Fitting an antibody to a helix-and-loop surface of a carrier domain

The chemical problem at this site is to cover exposed hydrophobic side chains without stranding the aspartates, asparagines and backbone groups among them, which need partners once water is displaced. The target is a carrier domain-containing protein from Mesorhizobium sp., and the binder is an antibody Fv. All structures and binding changes here are computational predictions, and none is confirmed by measurement.

Target: MGGMKLIREVYTGVDWPLLDSFGEHRPSRLMQDQVTEAIYAAIEEVNLQLPHEQRLEKSLQTRFFGPDGSGLDSLGLVNLIVLVEQKVEEHAGKSISLVNDEVMSLSDSPFESVAKLSNFITSQLQS

Starting design: VH: EVQLVESGGGLVQPGGSLRLSCAASGFNSKMFDMVWVRQAPGKGLEWVAFIRLFTDNKYYADTMKGRFTISRDNSKNTLYLQMNSLRAEDTAVYYCTRFFLLRELRNVWGQGTLVTVSS VL: DIQMTQSPSSLSASVGDRVTITCSASSSVSYLYWYQQKPGKSPKPWIYRASNLYSGVPSRFSGSGSGTDFTLTISSLQPEDFATYYCQHYSESSRTFGQGTKVEIK

This is the structural model for those sequences.
């Protein structure tokens, strides 16, 4: 994003693990911060396979699909899912399955945006 | 109970129109490629059209271009096929199917709806 | 669109025979699927991504191939295997089927 954009456009909306970095008695890292960090790591790897003009931003507001067909295609979604599952296990130490009949029946799809995906994964890991 | 139920087939004269519906239940159809496939009596399978998951991107077999329109109503979890300028060769059973590339989700087919184009 | 050609169009075989069906694409494909269909029924997913059996498919079935040439093999044909088999490629813009191979009782 351009230089006129504030820091929120670049590292948007989610408190990155700054809380973990600043705590004297290092409190446990917030699960949602770990999940969001894992999603960003997955985006970074997906982007290596995308043309520069199609790359996803690392932002909570990032949408994985656009209404005119912009964003990921079907293979891109599958790659994202696999990478997110892998990175979540690496970052948070817990495994999750994002593709099953229960998830694929949700009316409010977790795959619409980074924020929705992060909220969904976090809620699954904390239950 | 993942199910796809096609409806709207019937007898229509050449040059006529029909709209087919496919009601999805047990899953959110927005999350799948949704596909129409047809089969003429005694013949093989022929893809007609599909809508890509999460988007409004629509794809048609070359032979269907310009006469058929696929659409999806996410609020009703329903896929549609508008068929115009029908011809005798469009006589077929029309199947609705979902498709997802990842192995954990089985691709599911409806039971089909018969379209007969005849004088 | 990529053209998919199956061979043979039909075959007659006896229970216990080894059966081989081929599917050739006019240009290289990454994702190939097989379906089994019995008369009056919807097609059933059978093999995904060239070589992987869907759950419930008997182990006597196998798939192989890559690029333009793919094979479905039945190692020892059983009475319930008499059906028509279709290959299909998948791409982001098309999903063409082969014309089918009918397996009949000799």
């Amino acid at each position: 994003m351009g230089g006129m954009k504030l820091i929120r456009e670049v590292y948007t909306g989610v408190d990155w693990p700054l809380l973990d970095s600043f705590g004297e008695h290092r409190p446990s890292r917030l699960m949602q911060d770990q999940v969001t960090e894992a999603i960003y790591a997955a985006i970074e790897e997906v982007n290596l396979q995308l043309p520069h003009e199609q790359r996803l931003e690392k932002s909570l507001q990032t949408r994985f699909f656009g209404p005119d067909g912009s964003g990921l295609d079907s293979l891109g979604l599958v790659n994202l899912i696999v990478l997110v599952e892998q990175k979540v296990e690496e970052h948070a130490g817990k495994s999750i399955s994002l593709v099953n009949d229960e998830v694929m029946s949700l009316s409010d799809s977790p795959f619409e945006s980074v924020a929705k995906l992060s909220n969904f994964i976090t809620s699954q890991l904390q239950s | 109970e993942v199910q796809l139920v096609e409806s709207g087939g019937g007898l229509v004269q050449p040059g006529g129109s029909l709209r087919l519906s496919c009601a999805a239940s047990g899953f959110n159809s927005k999350m799948f490629d949704m596909v129409w496939v047809r089969q003429a009596p005694g013949k093989g399978l022929e893809w007609v059209a599909f809508i890509r998951l999460f988007t409004d991107n629509k794809y048609y077999a070359d032979t269907m271009k310009g006469r058929f329109t696929i659409s999806r109503d996410n609020s009703k979890n329903t896929l549609y096929l508008q068929m115009n300028s029908l011809r005798a060769e469009d006589t077929a059973v029309y199947y609705c199917t979902r498709f997802f590339l990842l192995r954990e989700l089985r691709n599911v087919w409806g039971q089909g709806t018969l379209v007969t184009v005849s004088s | 669109d990529i053209q998919m050609t199956q061979s043979p169009s039909s075959l007659s075989a006896s229970v216990g025979d080894r059966v081989t069906i081929t599917c050739s694409a006019s240009s290289s494909v990454s994702y190939l699927y097989w379906y089994q269909q019995k008369p009056g029924k919807s097609p059933k997913p059978w093999i995904y991504r060239a070589s992987n059996l869907y759950s419930g498919v008997p182990s006597r079935f196998s798939g192989s191939g890559s690029g333009t040439d793919f094979t479905l093999t039945i190692s020892s044909l059983q009475p319930e295997d008499f059906a028509t088999y279709y290959c299909q490629h998948y791409s982001e813009s098309s999903r063409t089927f082969g014309q089918g191979t009918k397996v009949e009782i000799k």

Heavy- and light-chain residues carry H: and L:, and target residues have no prefix. Numbering is sequential along each chain, not a standard antibody scheme. At the start, CDR-H1 lies against Met104, CDR-H2 against Phe65, Ser74 and Leu77, and CDR-H3 across Val78 and Val99.

The first variant, H:Met31Tyr/H:Leu101Pro, is predicted to improve binding and becomes the running best. In CDR-H1, methionine contacts Met104 and Ser109; tyrosine keeps both, reaches Leu106 and Phe111, and hydrogen-bonds to the Leu106 backbone. A ring with a polar tip suits hydrophobic side chains bordered by exposed backbone. In CDR-H3, proline settles against Leu75 and Val78, which leucine only grazes. The pose shifts, and H:Lys30 trades its Glu112 salt bridge for a hydrogen bond to the Ser107 backbone. Either substitution could account for the gain.

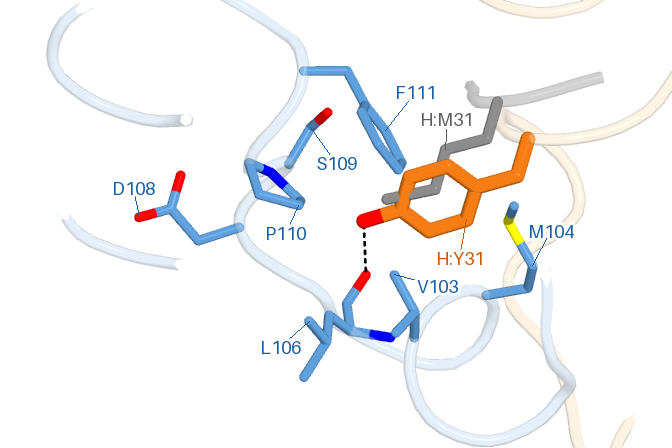
H:Met31Tyr is shown with Met104, Leu106, Ser109 and Phe111, with the old side chain gray, the new one orange and target residues blue. These views use one predicted model apiece and draw its polar contacts as dashes; the text follows the consensus of the predictions, so the two can differ.

H:Gly26Ser/H:Tyr31Arg is predicted to be strongly deleterious. No reliable complex emerges, so the new contacts are unknown. Glycine only brushes Ser105, whereas tyrosine covers a hydrophobic patch. Putting a charge in place of that ring is the likelier cause, though serine may also disturb the loop.

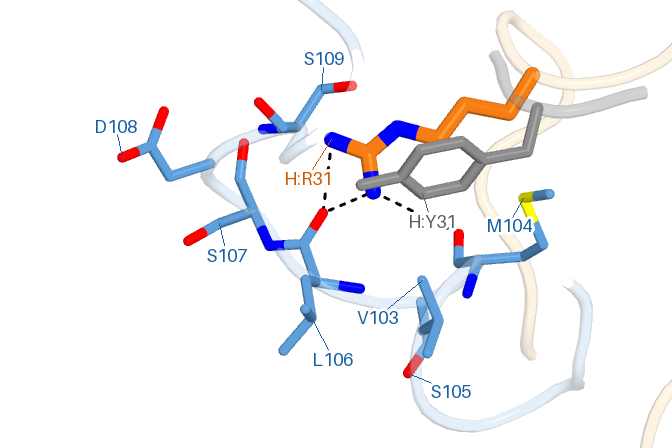
H:Tyr31Arg is shown near Met104, Leu106 and Ser109.

H:Thr55Val/L:Leu32Val/L:Glu92Ser is predicted to be neutral and is not kept. H:Val55 meets Gly69 where threonine skims Ser74, and L:32 stays off the target. In CDR-L3, serine removes a negative charge beside Asp73 but gives up glutamate's hydrogen bond to the Leu75 backbone. Those effects may cancel.

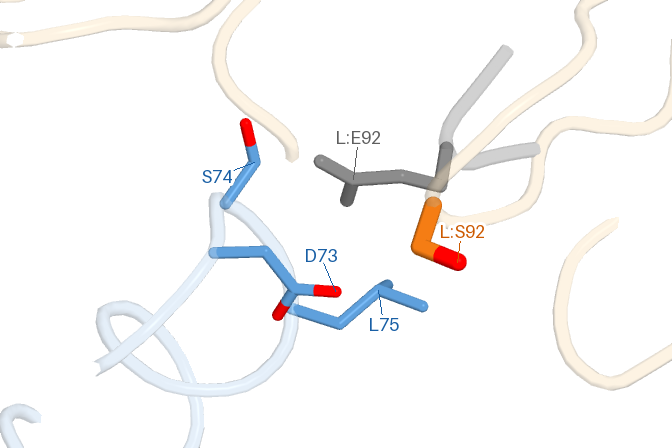
L:Glu92Ser is shown with Asp73, Ser74 and Leu75.

L:Leu32Val/L:Ala50Thr is inferior to the running best by the score. Neither position holds a steady target contact before or after, though H:Leu53 loses Val78. The contacts do little to explain this result.

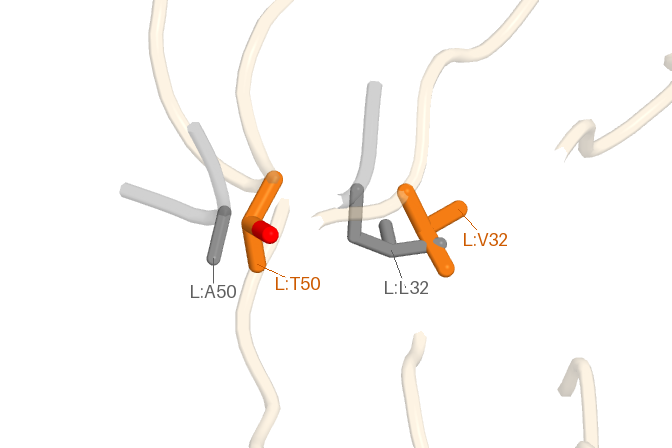
L:Leu32Val and L:Ala50Thr are shown, with no target residue close enough to draw.

H:Leu105Gln/L:Glu92Tyr is predicted to impair binding severely, and the model cannot place the antibody with confidence. H:Leu105 in CDR-H3 rests on Val99 and Asn100, where a polar amide may be a poor replacement. Tyrosine removes the like charge near Asp73 but adds considerable bulk. Either could be responsible.

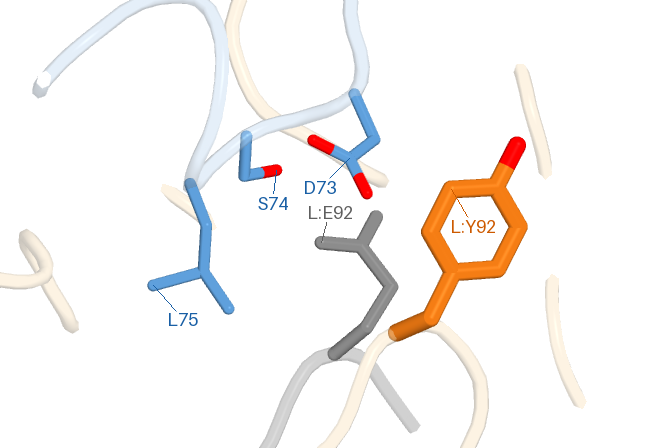
L:Glu92Tyr is shown near Asp73, Ser74 and Leu75.

H:Leu53Ile/H:Leu105Met/L:Tyr90His is far inferior by the score. Isoleucine in CDR-H2 keeps the backbone hydrogen bond to Ser74 but loses leucine's packing against Ser74 and Val78. Histidine in CDR-L3 gives up tyrosine's contact with Leu75. Methionine extends from Val99 and Asn100 to Asp101 and Met104, yet the wider reach does not rescue the variant. Poorer coverage of the helix bearing Leu75 and Val78 is a plausible explanation.

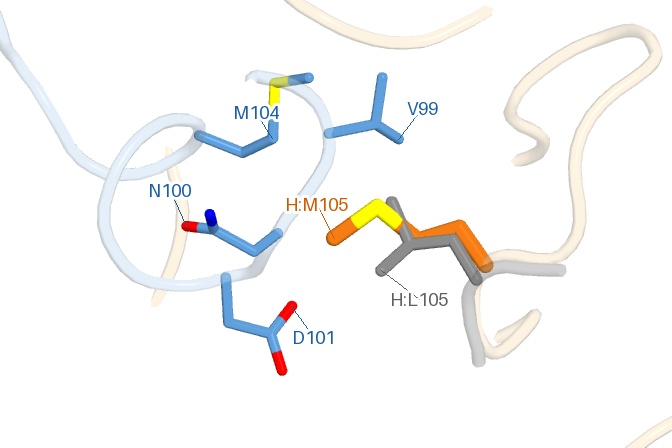
H:Leu105Met is shown with Val99, Asn100, Asp101 and Met104.

With H:Arg52His/L:Tyr31Ser, predicted binding is essentially unchanged, and the running best stands. Histidine keeps arginine's contact with Ser74 in CDR-H2, and serine removes only a marginal CDR-L1 contact with Leu75. H:Arg103 loses its salt bridge to Glu85 while H:Glu104 gains one to Arg8, possibly an even exchange.

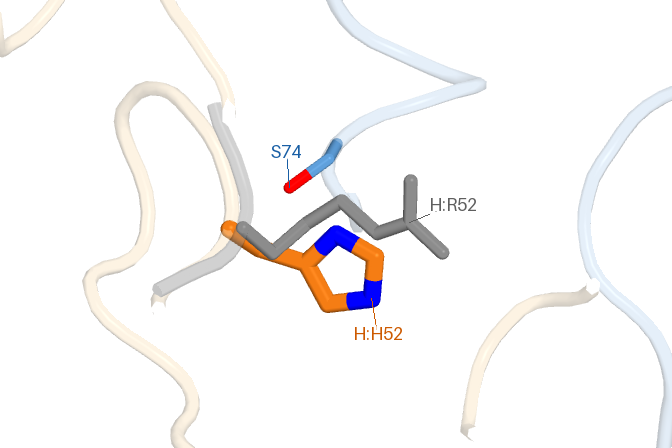
H:Arg52His is shown with Ser74, with the old binder laid onto the new pose.

H:Arg52Met/L:Glu92Tyr is predicted to be highly deleterious. Methionine contacts Asp73 instead of Ser74, and tyrosine lies against Gly69 and Asp73 without the hydrogen bond to Leu75. The pose shifts, and H:Asn28 loses its hydrogen bonds to the Met104 and Leu106 backbone. Crowding an aspartate with largely nonpolar groups may dislodge even distant contacts. Both variants containing L:Tyr92 fare badly, although neither isolates it.

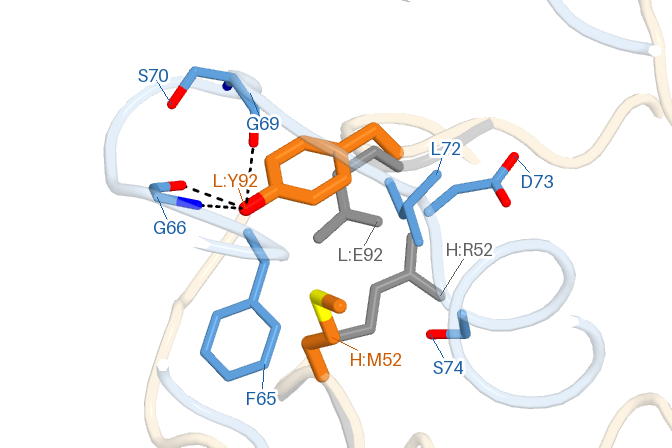
L:Glu92Tyr and H:Arg52Met are shown near Gly69, Asp73 and Ser74, with the old binder laid onto the new pose.

H:Phe100Leu/H:Pro101Arg/L:Ser91Ala is predicted to impair binding greatly and yields no dependable pose. Phenylalanine spans Val78, Val99 and Met104, proline sits on Leu75 and Val78, and serine hardly reaches Leu75. Exchanging a compact, rigid proline for a long cation could upset both packing and loop shape, but the three effects cannot be separated.

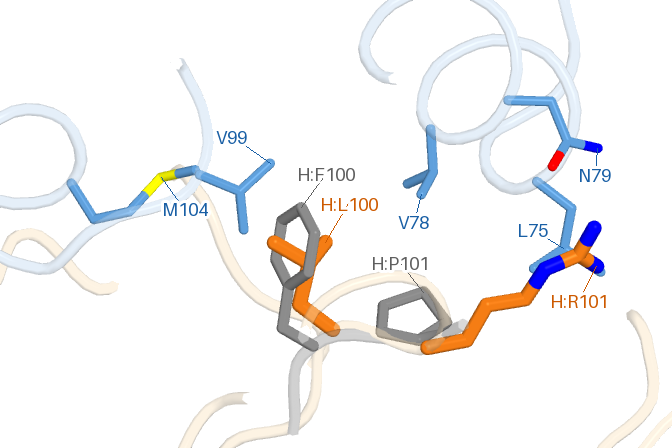
H:Pro101Arg and H:Phe100Leu are shown near Leu75, Val78, Val99 and Met104, with the variant laid onto the earlier design's pose.

H:Ser29Leu/H:Thr55Val/L:Arg49Thr is superior by the score, and all three substitutions are carried forward. H:Val55 now rests on Phe65, a sensible nonpolar pairing in place of threonine's faint contact with Ser74, and H:Leu105 gains Met104. H:29 and L:49 have no steady target contact in either form. Since H:Thr55Val also appears in an earlier neutral variant, indirect effects of the other substitutions may matter.

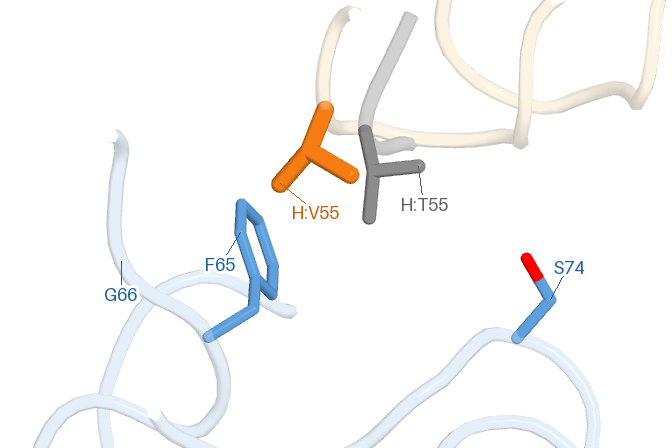
H:Thr55Val is shown with Phe65, Gly66 and Ser74.

H:Arg52Ile/H:Val55Ala is far inferior to this new running best by the score. Arginine lies against Asp73 and Ser74, whereas isoleucine scarcely reaches Ser74. Alanine loses Phe65 and only skirts Pro67 and Gly69. Together with the histidine and methionine variants, this suggests that H:52 needs a polar side chain, though the shortening at H:55 may contribute.

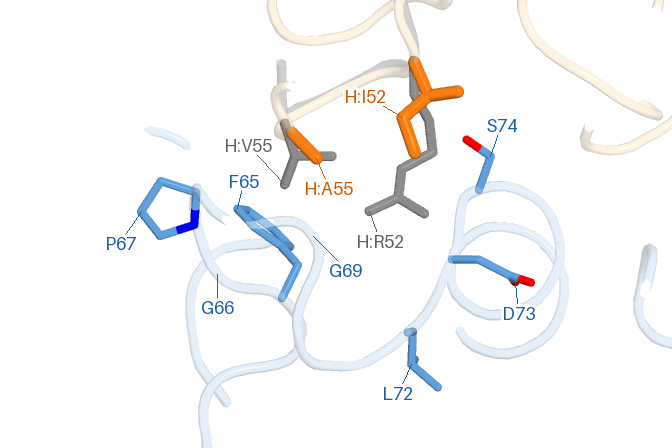
H:Arg52Ile and H:Val55Ala are shown near Phe65, Gly69, Asp73 and Ser74.

H:Lys30Ile/H:Leu105Ile is predicted to be neutral and is set aside. H:30 loses its hydrogen bond to the Ser107 backbone, and H:105 keeps Val99 and Asn100 while releasing Met104. Both lost contacts appear dispensable, and a branched aliphatic side chain seems sufficient at H:105.

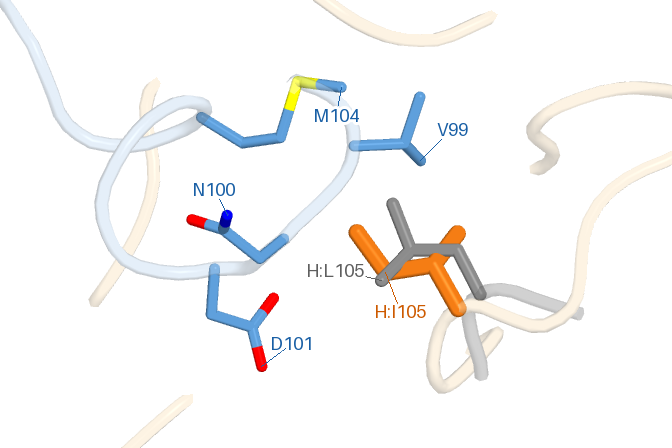
H:Leu105Ile is shown with Val99, Asn100 and Met104.

For H:Tyr31Met/H:Leu102Phe/L:Tyr90Arg, the prediction is a severe impairment of binding, with no credible complex. The reversion removes the tyrosine that contacts Leu106 and Phe111, phenylalanine adds bulk where leucine meets Leu75 and Val78, and arginine replaces a ring lying on Leu75. The starting design docks with H:Met31, so the reversion alone is an unlikely explanation.

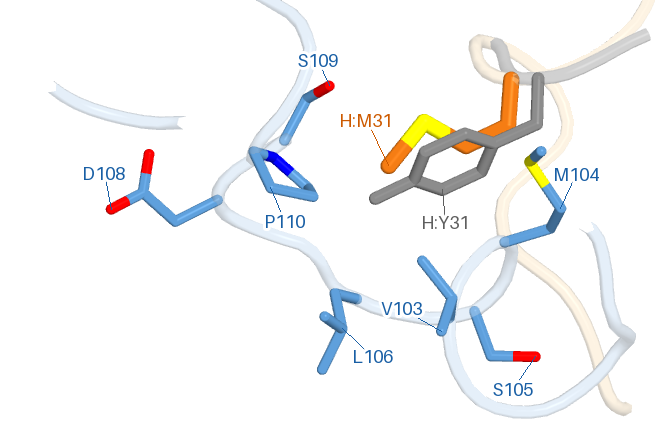
H:Tyr31Met is shown near Met104, Leu106 and Ser109.

H:Gly26Thr/H:Arg98Gly/H:Arg103Lys is predicted to be deleterious. In CDR-H3, glycine removes the salt bridge from H:98 to Asp101, although H:Arg106 forms one instead. Lysine keeps Val99 but loses arginine's contacts with Val82 and Glu85. Threonine loses glycine's slight contact with Ser105, and nearby H:Asn28 loses its backbone pairing with Met104. Since an earlier variant sheds the Glu85 bridge at no net cost, the changes at H:26 and H:98 are the more suspect.

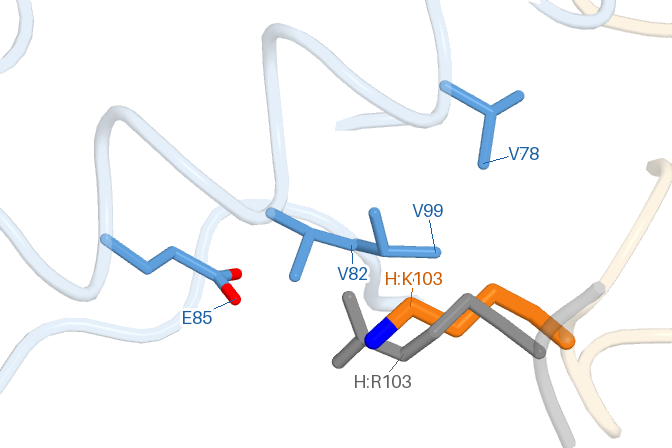
H:Arg103Lys is shown with Val82, Glu85 and Val99.

H:Arg103Leu/L:Tyr31Asn/L:Tyr90Arg is greatly inferior by the score, and its binding mode is unresolved. Leucine cannot pair with Glu85, and both light-chain tyrosines that contact Leu75 are replaced. L:Tyr31Ser was tolerated earlier, whereas every variant replacing L:Tyr90 fares very poorly. That points toward L:90, although it is never changed alone.

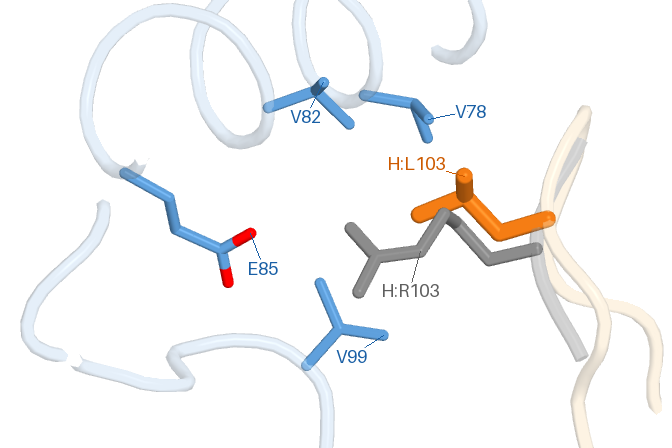
H:Arg103Leu is shown near Val82, Glu85 and Val99.

H:Phe100Gly/H:Leu102Arg is predicted to be strongly beneficial and becomes the running best. Arginine keeps leucine's contacts with Leu75 and Val78 and adds a hydrogen bond to Asn79, as suits a side chain with an aliphatic stem and a polar end. Glycine gives up phenylalanine's contacts with Val78, Val99 and Met104. Meanwhile, H:Tyr31 gains a hydrogen bond to the Val103 backbone, H:Leu53 reaches Phe65 and framework H:Val2 meets Asp101, while H:Arg103 releases Val82 and Glu85. Removing the ring may let CDR-H3 settle differently, in a way that leucine at H:100 might not, but neither substitution is tested alone.

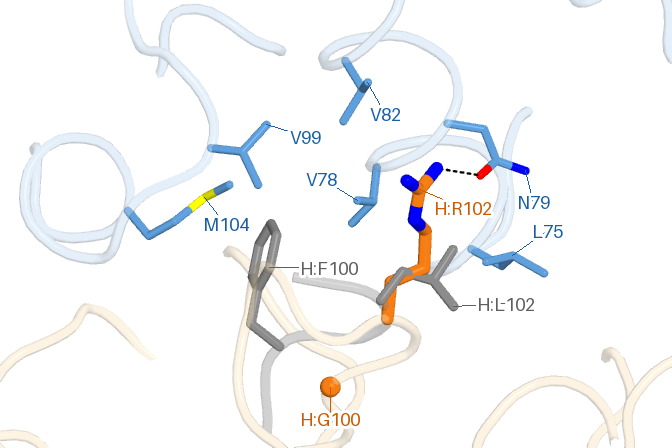
H:Leu102Arg and H:Phe100Gly are shown with Leu75, Val78, Asn79, Val99 and Met104.

This last variant is the best overall, far superior to the start by the score and with a confidently predicted interface. It carries H:Ser29Leu/H:Met31Tyr/H:Thr55Val/H:Phe100Gly/H:Leu101Pro/H:Leu102Arg/L:Arg49Thr.

Final design: VH: EVQLVESGGGLVQPGGSLRLSCAASGFNLKYFDMVWVRQAPGKGLEWVAFIRLFVDNKYYADTMKGRFTISRDNSKNTLYLQMNSLRAEDTAVYYCTRFGPRRELRNVWGQGTLVTVSS VL: DIQMTQSPSSLSASVGDRVTITCSASSSVSYLYWYQQKPGKSPKPWIYTASNLYSGVPSRFSGSGSGTDFTLTISSLQPEDFATYYCQHYSESSRTFGQGTKVEIK

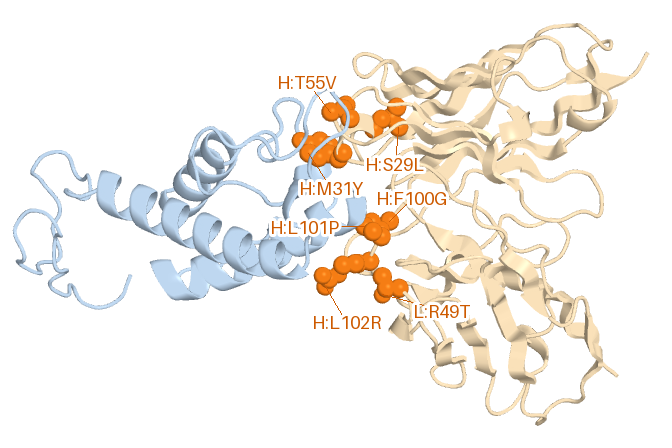
The whole final complex is shown with the target pale blue, the binder pale orange and the side chains that differ from the start as orange spheres.

For this target, the predictions favor hydrophobic coverage combined with hydrogen bonds to exposed backbone. Around Met104, Leu106 and Phe111, they favor tyrosine at H:31, with H:Asn28 pairing to the Met104 backbone. Phe65 takes nonpolar side chains at H:Leu53 and H:Phe54, while the Gly69 to Asp73 loop suits a polar residue at H:52, where arginine bonds to backbone in the final model. On the helix bearing Leu75, Val78 and Asn79, the favored combination is glycine at H:100, proline at H:101 and arginine at H:102, with L:Tyr90 retained alongside. Val99 suits leucine or isoleucine at H:105, and Asp101 pairs with H:Arg98.

The predictions disfavor variants with arginine at H:31 or H:101, a nonpolar side chain at H:52, tyrosine at L:92, or a replacement for L:Tyr90. Because substitutions always come in groups, these preferences are inferences, and the combinations are better supported than any single residue.